The binder covers a mostly helical surface on a transcriptional regulator from Xanthomonadaceae, where prolines, alanines and aromatic rings lie among a few charged side chains. It is a helical minibinder of 87 residues. All structures and binding effects described here are computed predictions, and experiments might show something different.

Target sequence: MKALDLAIEIAQGPAALARALGIKPPSIFGWYARKRIPAERCAAIEAATGVPRHALRPDIFPVPSLRGGVAGGSAIEAPPVQPSDPVTSKPI

Starting binder sequence: SNYIAELVKFIVKEVKKLKEGGYSEESLERAYERIMRRMRRLVRRAGPKNLREAVKRGQKMVNNIIYKLIAYGAYEEVLLEAKKANQ

Backbone model:
């Protein structure tokens, strides 16, 4: 969660990060409570703050290699399966 | 006088309930709304010169306090700061 702390600092607060991501502050509080950032949010956090997605979720995103062409798919899983929250209904 | 100590005690109470009952998304959202509603009521009762500005400051303060409690468990720091603000 150090990477998320840095993202919040760069955005100048949890409310500011939430606004930049188009979400409500309780969502960010929930990530801390569960000690996990949703995989689908990492790209948006990186775009908003510059904090790389491999720092946010190192279990999912491999560190970029300068000359790595041989990464044999060890840390890369089948990504299309929507594992996070398929039942979330937003009334908006 | 200063409503901050009352508000901080309320926030701590709500966050402790969340910790005990699990941090479900619904529980977080409901607690957040209760805290914000309480903050707005206390700000309005204090009779500020500019209500809109006072509410914005209150929202920022609430979000930072909840962040400290959930991310760092900083209950003693938050409660101590509230005592100083009440003086």
């Amino acid at each position: 969660m150090k990477a998320l702390d840095l993202a919040i600092e760069i955005a100048q607060g949890p409310a500011a990060l939430a606004r930049a991501l188009g979400i409500k502050p309780p969502s960010i509080f929930g990530w801390y409570a569960r000690k996990r950032i949703p995989a689908e949010r990492c790209a948006a956090i990186e775009a908003a703050t510059g904090v790389p997605r491999h720092a946010l979720r190192p279990d999912i995103f491999p560190v970029p290699s300068l000359r790595g062409g041989v990464a044999g798919g060890s840390a890369i899983e089948a990504p299309p399966v929507q594992p996070s929250d398929p039942v979330t209904s937003k009334p908006i | 006088s200063n409503y901050i100590a009352e508000l901080v005690k309320f926030i701590v109470k709500e966050v402790k309930k969340l910790k005990e009952g699990g941090y479900s998304e619904e529980s977080l959202e409901r607690a957040y709304e209760r805290i914000m509603r309480r903050m707005r009521r206390l700000v309005r009762r204090a009779g500020p010169k500019n209500l809109r500005e006072a509410v914005k400051r209150g929202q920022k303060m609430v979000n930072n306090i909840i962040y400290k409690l959930i991310a760092y468990g900083a209950y003693e720091e938050v409660l101590l700061e509230a005592k100083k603000a009440n003086q």

Each candidate makes one or more replacements in the working design, the best binder so far, and is compared with it. Replacements always refer to the binder. Both chains have a Y32, so watch which one is meant.

What does Y32I/Y72N do to the starting binder? Binder Y32, in helix 2, rests against target P25, P26 and F29, while Y72, in helix 3, hydrogen-bonds to target D5.

The candidate is predicted to bind far worse, and no reliable bound arrangement emerges. Removing both rings probably takes away support at separate parts of the interface, though their shares are unknown.

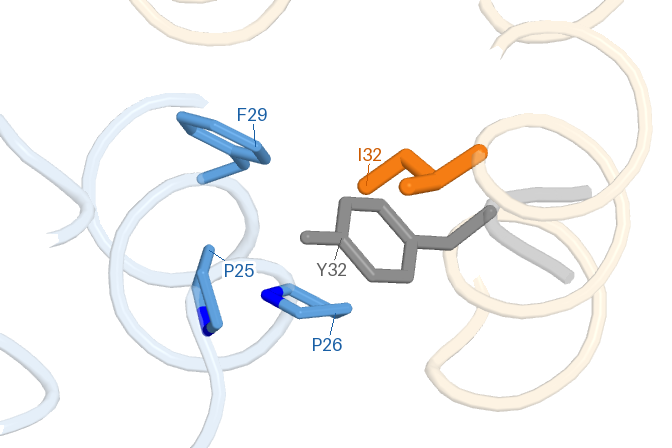
Y32I is shown with the old side chain in gray, the new one in orange and target P25, P26 and F29 in blue. Only one of the repeated predictions is pictured each time, with dashes for its possible hydrogen bonds; some don't hold up in repeat predictions, and the text doesn't count them.

How does S24R/E25G/N63Y fare? Binder S24, in a loop, and E25, in helix 2, only graze target R34. N63, in helix 3, lies against target A15 and P25.

The predicted loss is large. R24 and G25 make no lasting contact, Y63 meets target P14 and F29, and binder E29 gains a salt bridge with target K24. A bulky ring at 63 or a helix-loosening glycine could be responsible.

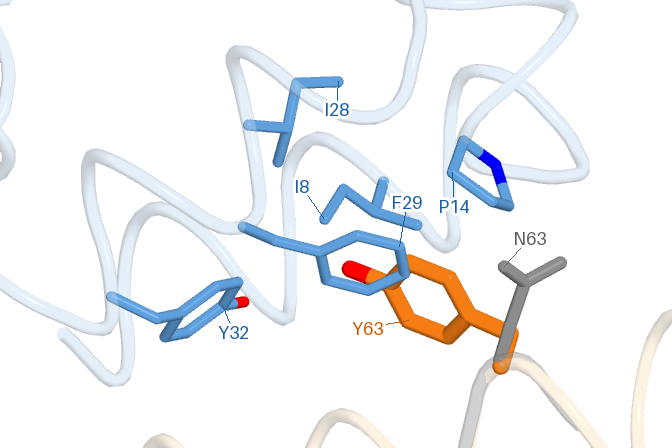
N63Y is shown near target P14, F29 and Y32, with the old binder laid onto the new pose.

What follows from I66H, which changes a helix 3 residue that touches target F29?

It is expected to reduce affinity. The binder shifts, bringing H66 against target Y32 and A33. New contacts form elsewhere, but binder N63 leaves target A15 and P25, and binder Y67 loses its hydrogen bond to target D5. The more polar histidine seems a poorer partner for the phenylalanine ring.

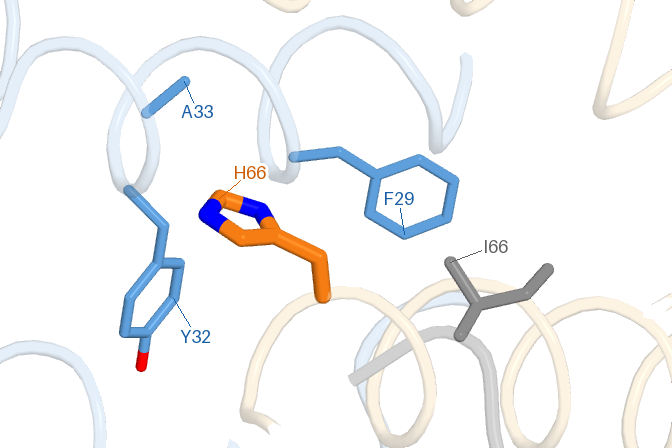
I66H appears with target F29, Y32 and A33, the old binder overlaid on the new pose.

Does E25D matter, given that the glutamate only brushes target R34?

This candidate is predicted to bind better and becomes the working design. D25 forms a salt bridge with target R34. The charge is unchanged and the side chain is one carbon shorter, which likely holds the carboxylate in a better place to meet the arginine.

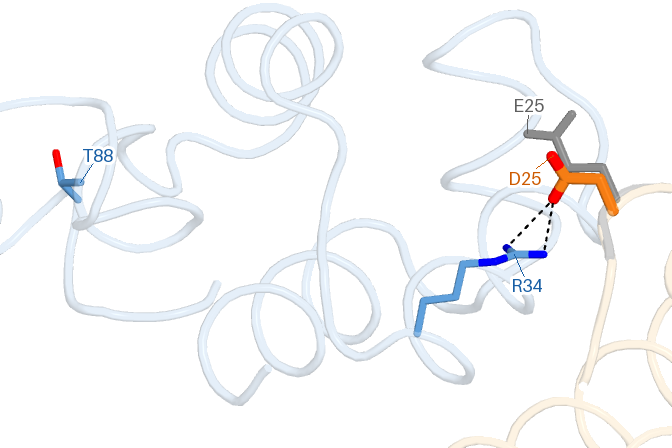
E25D is shown with target R34 and T88.

What is the effect of G58S/Y67R, both in helix 3? G58 has no stable target contact. Y67 hydrogen-bonds to target D5 and lies against target I8, P14 and Y32.

The predicted effect is positive, and both replacements are kept. R67 makes a salt bridge with target D5, retains the tyrosine's other partners and adds target F29. Binder N63 moves from target A15 and P25 to P14. Arginine plausibly fits because its long stem packs while its tip pairs with the acid. S58 makes no steady contact, but may contribute by firming up the helix.

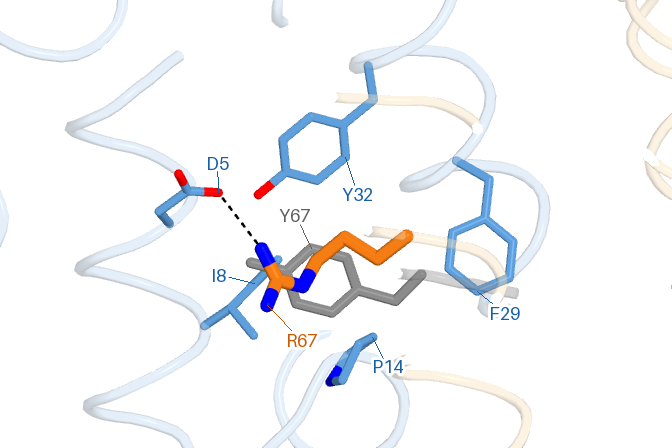
Y67R is shown among target D5, I8, P14, F29 and Y32.

How does the loop respond to Y23L? Binder Y23 leans on target A33 and has a backbone hydrogen bond with target R34.

The result is a predicted loss. L23 still touches target A33, and binder L28 reaches target F29, but the hydrogen bond disappears. A side chain can influence a backbone bond, perhaps here by setting how the loop lies.

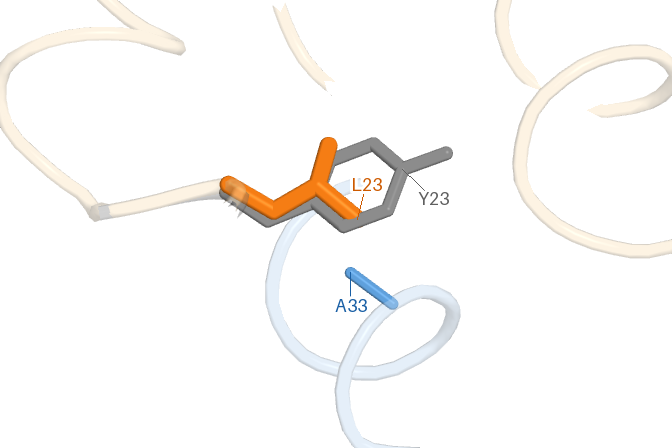
Y23L is shown beside target A33.

What happens when Y72F removes the hydroxyl from a tyrosine that both touches and hydrogen-bonds to target D5?

The candidate is predicted to bind worse. F72 cannot make that bond and scarcely reaches the aspartate. Since the ring is retained, the hydroxyl appears to be what is missed.

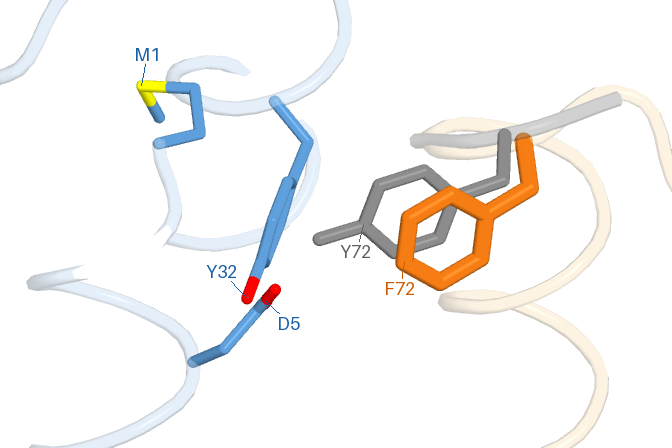
Y72F is shown with target M1, D5 and Y32.

And what of Y72I, which puts a branched aliphatic side chain in place of that same partner of target D5?

Its predicted effect is negative. I72 has no lasting contact with the target, and binder R67 comes away from target I8. Together with Y72F, this suggests that hydrophobicity alone is not enough beside the aspartate.

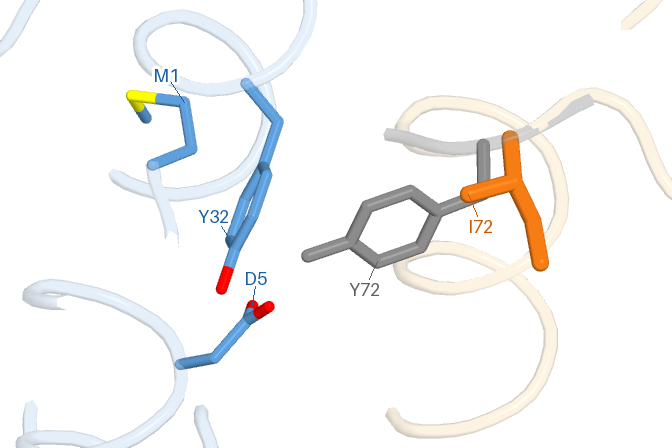
Y72I is drawn near target M1, D5 and Y32.

What does K56R/Q59E/N63A bring to helix 3? Neither K56 nor Q59 steadily engages the target, while N63 now touches target P14 and F29.

It brings a predicted gain, and all three replacements enter the working design. E59 lies against target A15 and forms a salt bridge with target R19, while R56 remains unengaged. A63 keeps contact with target P14, joined by binder N64, and binder L28 takes over from R67 against target F29. The new charge pair and a closer fit around alanine may both help.

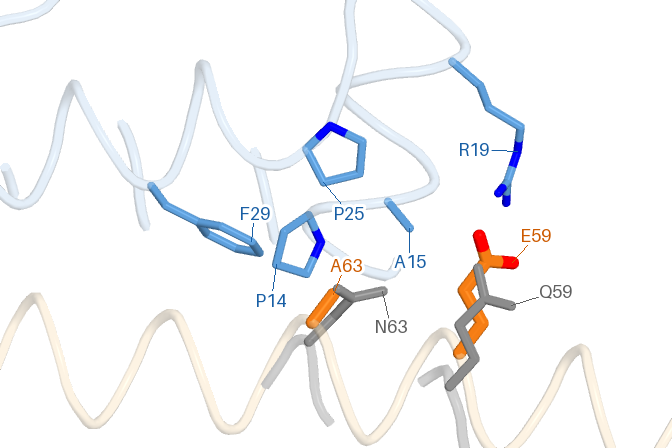
N63A and Q59E are shown with target P14, A15, R19, P25 and F29.

How does E59I/A71L compare? E59 touches target A15 and pairs with target R19, and A71, in helix 3, sits against target Y32.

The pair is expected to reduce affinity sharply. I59 loses the salt bridge and hardly reaches target A15. L71 stays on target Y32, but binder N64 and R67 leave target P14, and R67 also leaves target I8. A salt bridge from binder E29 to target K24 does not compensate. The lost charge may matter, and leucine may wedge the helix away.

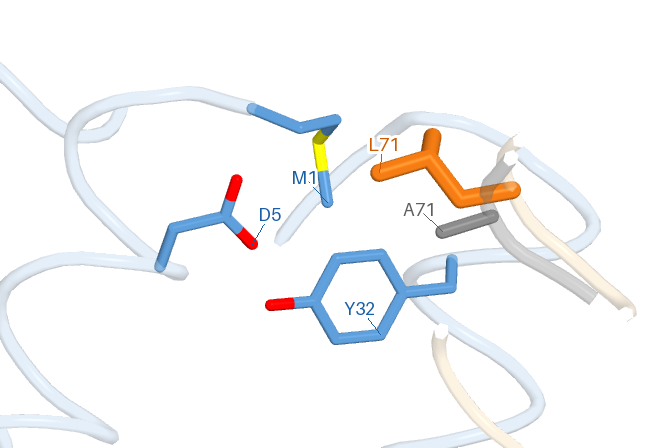
A71L is shown with target M1, D5 and Y32.

What comes of Y23L/D25E/M39R? Y23 contacts target A33 and R34, D25 pairs with that same arginine, and M39, in helix 2, has no regular target partner.

This candidate is predicted to bind worse. L23 and E25 barely reach the target, so both the backbone hydrogen bond and the salt bridge to target R34 are gone. R39 adds no steady contact, and binder Y72 no longer packs against target D5. The loss agrees with the single replacements at 23 and 25.

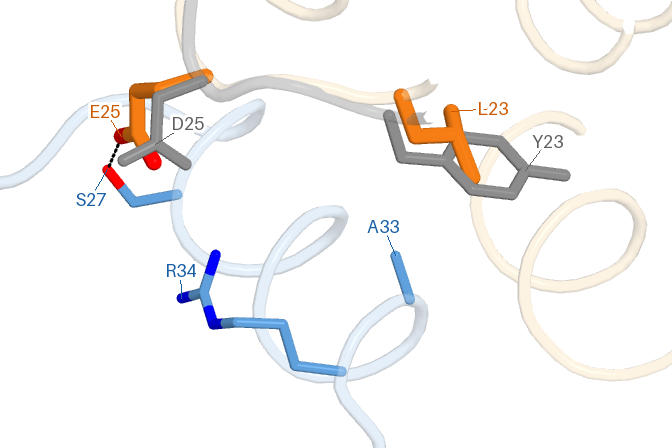
Y23L and D25E appear with target S27, A33 and R34.

Where does Y23Q/E29G/A63L lead? Y23 meets target A33 and R34, E29 in helix 2 rests on target P26, and A63 touches target P14.

It leads to a large predicted loss. Q23 preserves the tyrosine's contacts, including the backbone bond, while G29 nearly loses target P26. L63 spreads across target P14, A15, P25 and F29, yet binder N64 and R67 lose that P14 contact and the E59 salt bridge breaks. Leucine may hold its neighbors off the surface, though glycine could also weaken helix 2.

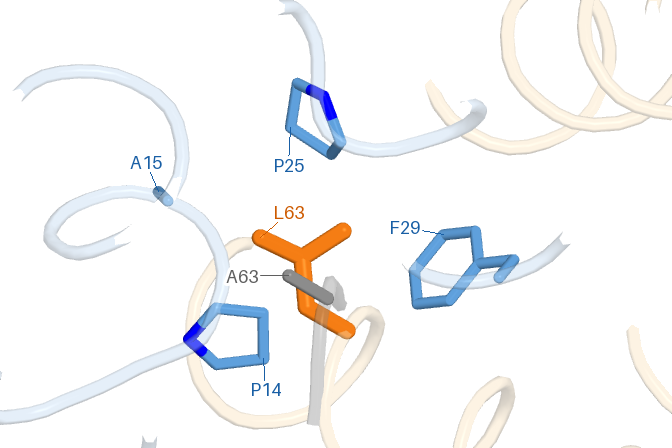
A63L is shown among target P14, A15, P25 and F29.

What do the aromatic replacements D25Y/R67F/A71Y do? D25 pairs with target R34, R67 pairs with target D5 while touching target I8, P14 and Y32, and A71 also meets that tyrosine.

The predicted effect is strongly negative. The binder cannot be placed with confidence, so there are no new contacts to interpret. Losing both charge pairs and crowding position 71 are plausible causes.

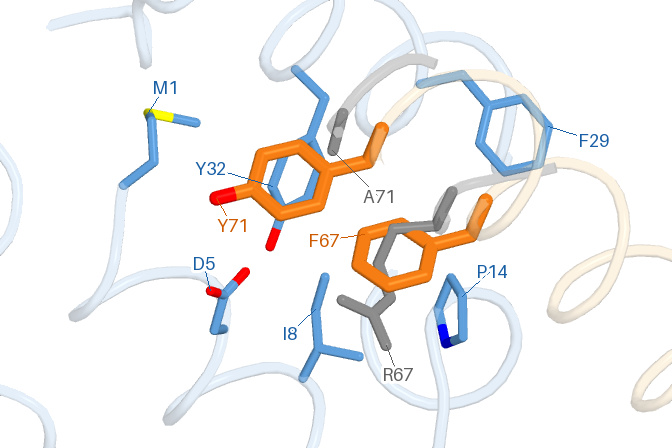
R67F and A71Y are drawn with target D5, I8, P14, F29 and Y32.

How does S24W/A63M/R67F turn out? S24 skims target R34, A63 sits on target P14, and R67 spans target D5, I8, P14 and Y32.

It is predicted to bind far worse, again without a trustworthy pose. Phenylalanine cannot form arginine's salt bridge and methionine may be too large at 63, but no single replacement can be blamed.

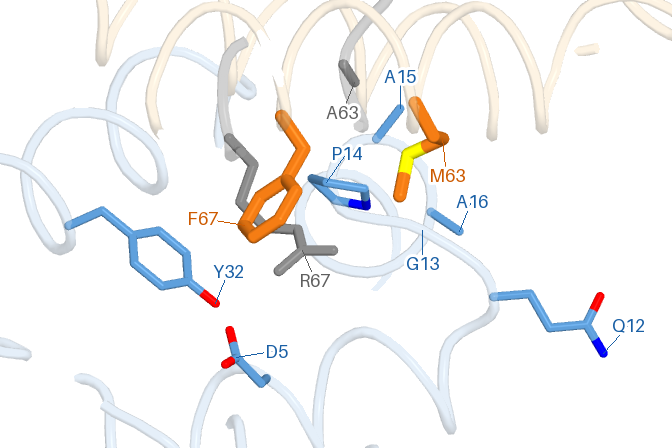
R67F and A63M appear near target D5, P14, A15 and Y32, with the candidate laid onto the earlier design's pose.

What changes with E29W/R67H/I70V? E29 touches target P26, R67 pairs with target D5 and packs nearby, and I70, in helix 3, covers target F29, Y32 and A33.

Predicted binding is about the same, so the working design stays. W29 lies against target K24 and P26, H67 against target P14, F29 and Y32, and V70 against target A33 alone. Binder A63 moves to target A15, binder N64 leaves target P14, and the salt bridges to target D5 and R19 vanish. The new ring packing might offset these losses, but the contacts do not fully explain the tie.

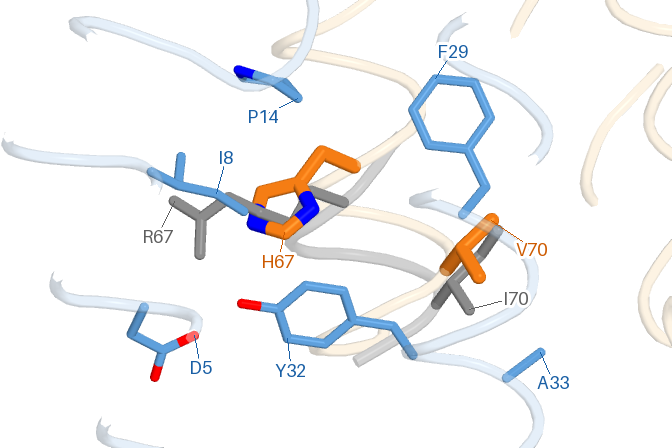
R67H and I70V are shown with target D5, P14, F29, Y32 and A33.

What does A63N do on its own, restoring asparagine where alanine touches target P14?

It is expected to reduce affinity. N63 contacts target P14 and F29, but binder N64 and L28, respectively, lose those partners, and binder E59 loses its salt bridge to target R19. This isolates a benefit of alanine in the working design, probably from leaving its neighbors room to reach the target.

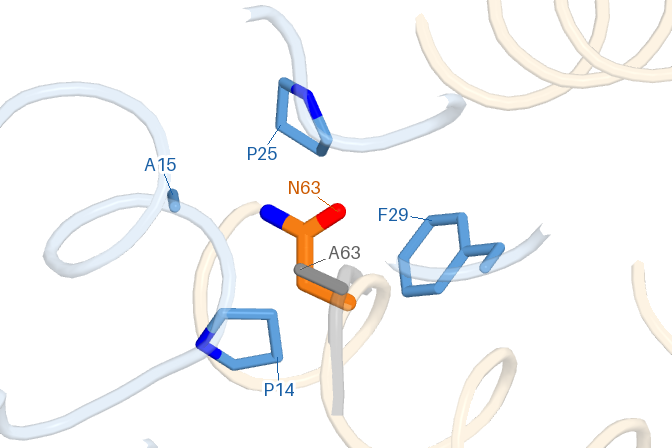
A63N is shown beside target P14, A15, P25 and F29.

How does E29D/K60I/I66V perform? E29 rests on target P26, K60 in helix 3 just brushes target Q12, and I66 lies against target F29.

The outcome is a predicted loss. D29 only grazes target K24 and P26, and I60 has no stable contact. V66 still meets target F29, now joined by binder R67, but binder E59 parts from target R19. The shorter side chains may fill the interface less well, although their effects cannot be separated.

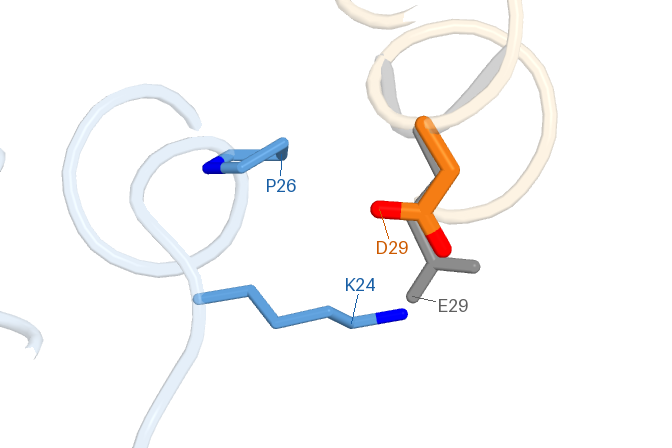
E29D is shown with target K24 and P26.

The best design overall carries E25D/K56R/G58S/Q59E/N63A/Y67R. It is predicted to bind far better than the starting binder, and its interface is modelled with confidence.

Final binder sequence: SNYIAELVKFIVKEVKKLKEGGYSDESLERAYERIMRRMRRLVRRAGPKNLREAVRRSEKMVANIIRKLIAYGAYEEVLLEAKKANQ

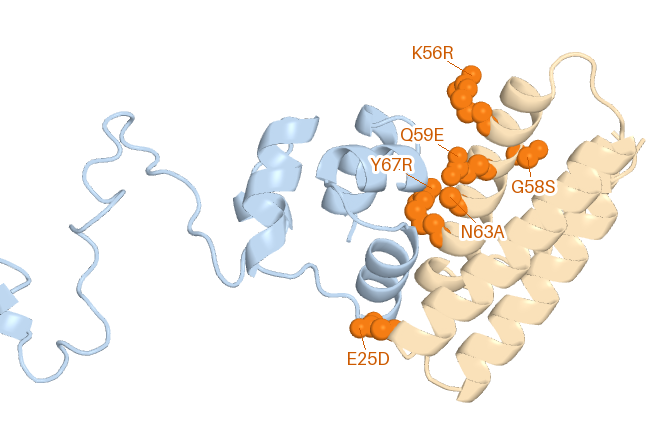
The whole final complex is shown with the target in pale blue, the binder in pale orange and the side chains that differ from the start as orange spheres.

Against this target, the predictions favor a closely packed center with complementary charges around it. Binder L28, Y32, I66 and I70 gather on target F29, with binder Y32 also covering target P25 and P26, and I70 reaching target Y32 and A33. Aromatic and aliphatic side chains appear to suit this patch, while histidine at 66 is disfavored. Small residues seem preferable at 63, against target P14, and at 71, against target Y32, though only alanine at 63 is supported by a single replacement.

Around that center, the predictions favor aspartate over glutamate at 25 for target R34, tyrosine at 23 beside target A33 and R34, and tyrosine at 72 for its hydrogen bond to target D5. Glutamate at 59 for target R19 and arginine at 67 for target D5 also belong to the favored design. Both arrive alongside other replacements, however, and one candidate holds level without either salt bridge.

The changes to avoid, on these predictions, are leucine at 23, a purely hydrophobic residue at 72, and added bulk at 63 or probably 71. A larger side chain can gain contacts for itself while costing its neighbors theirs, so judge each replacement by its effect on the whole interface.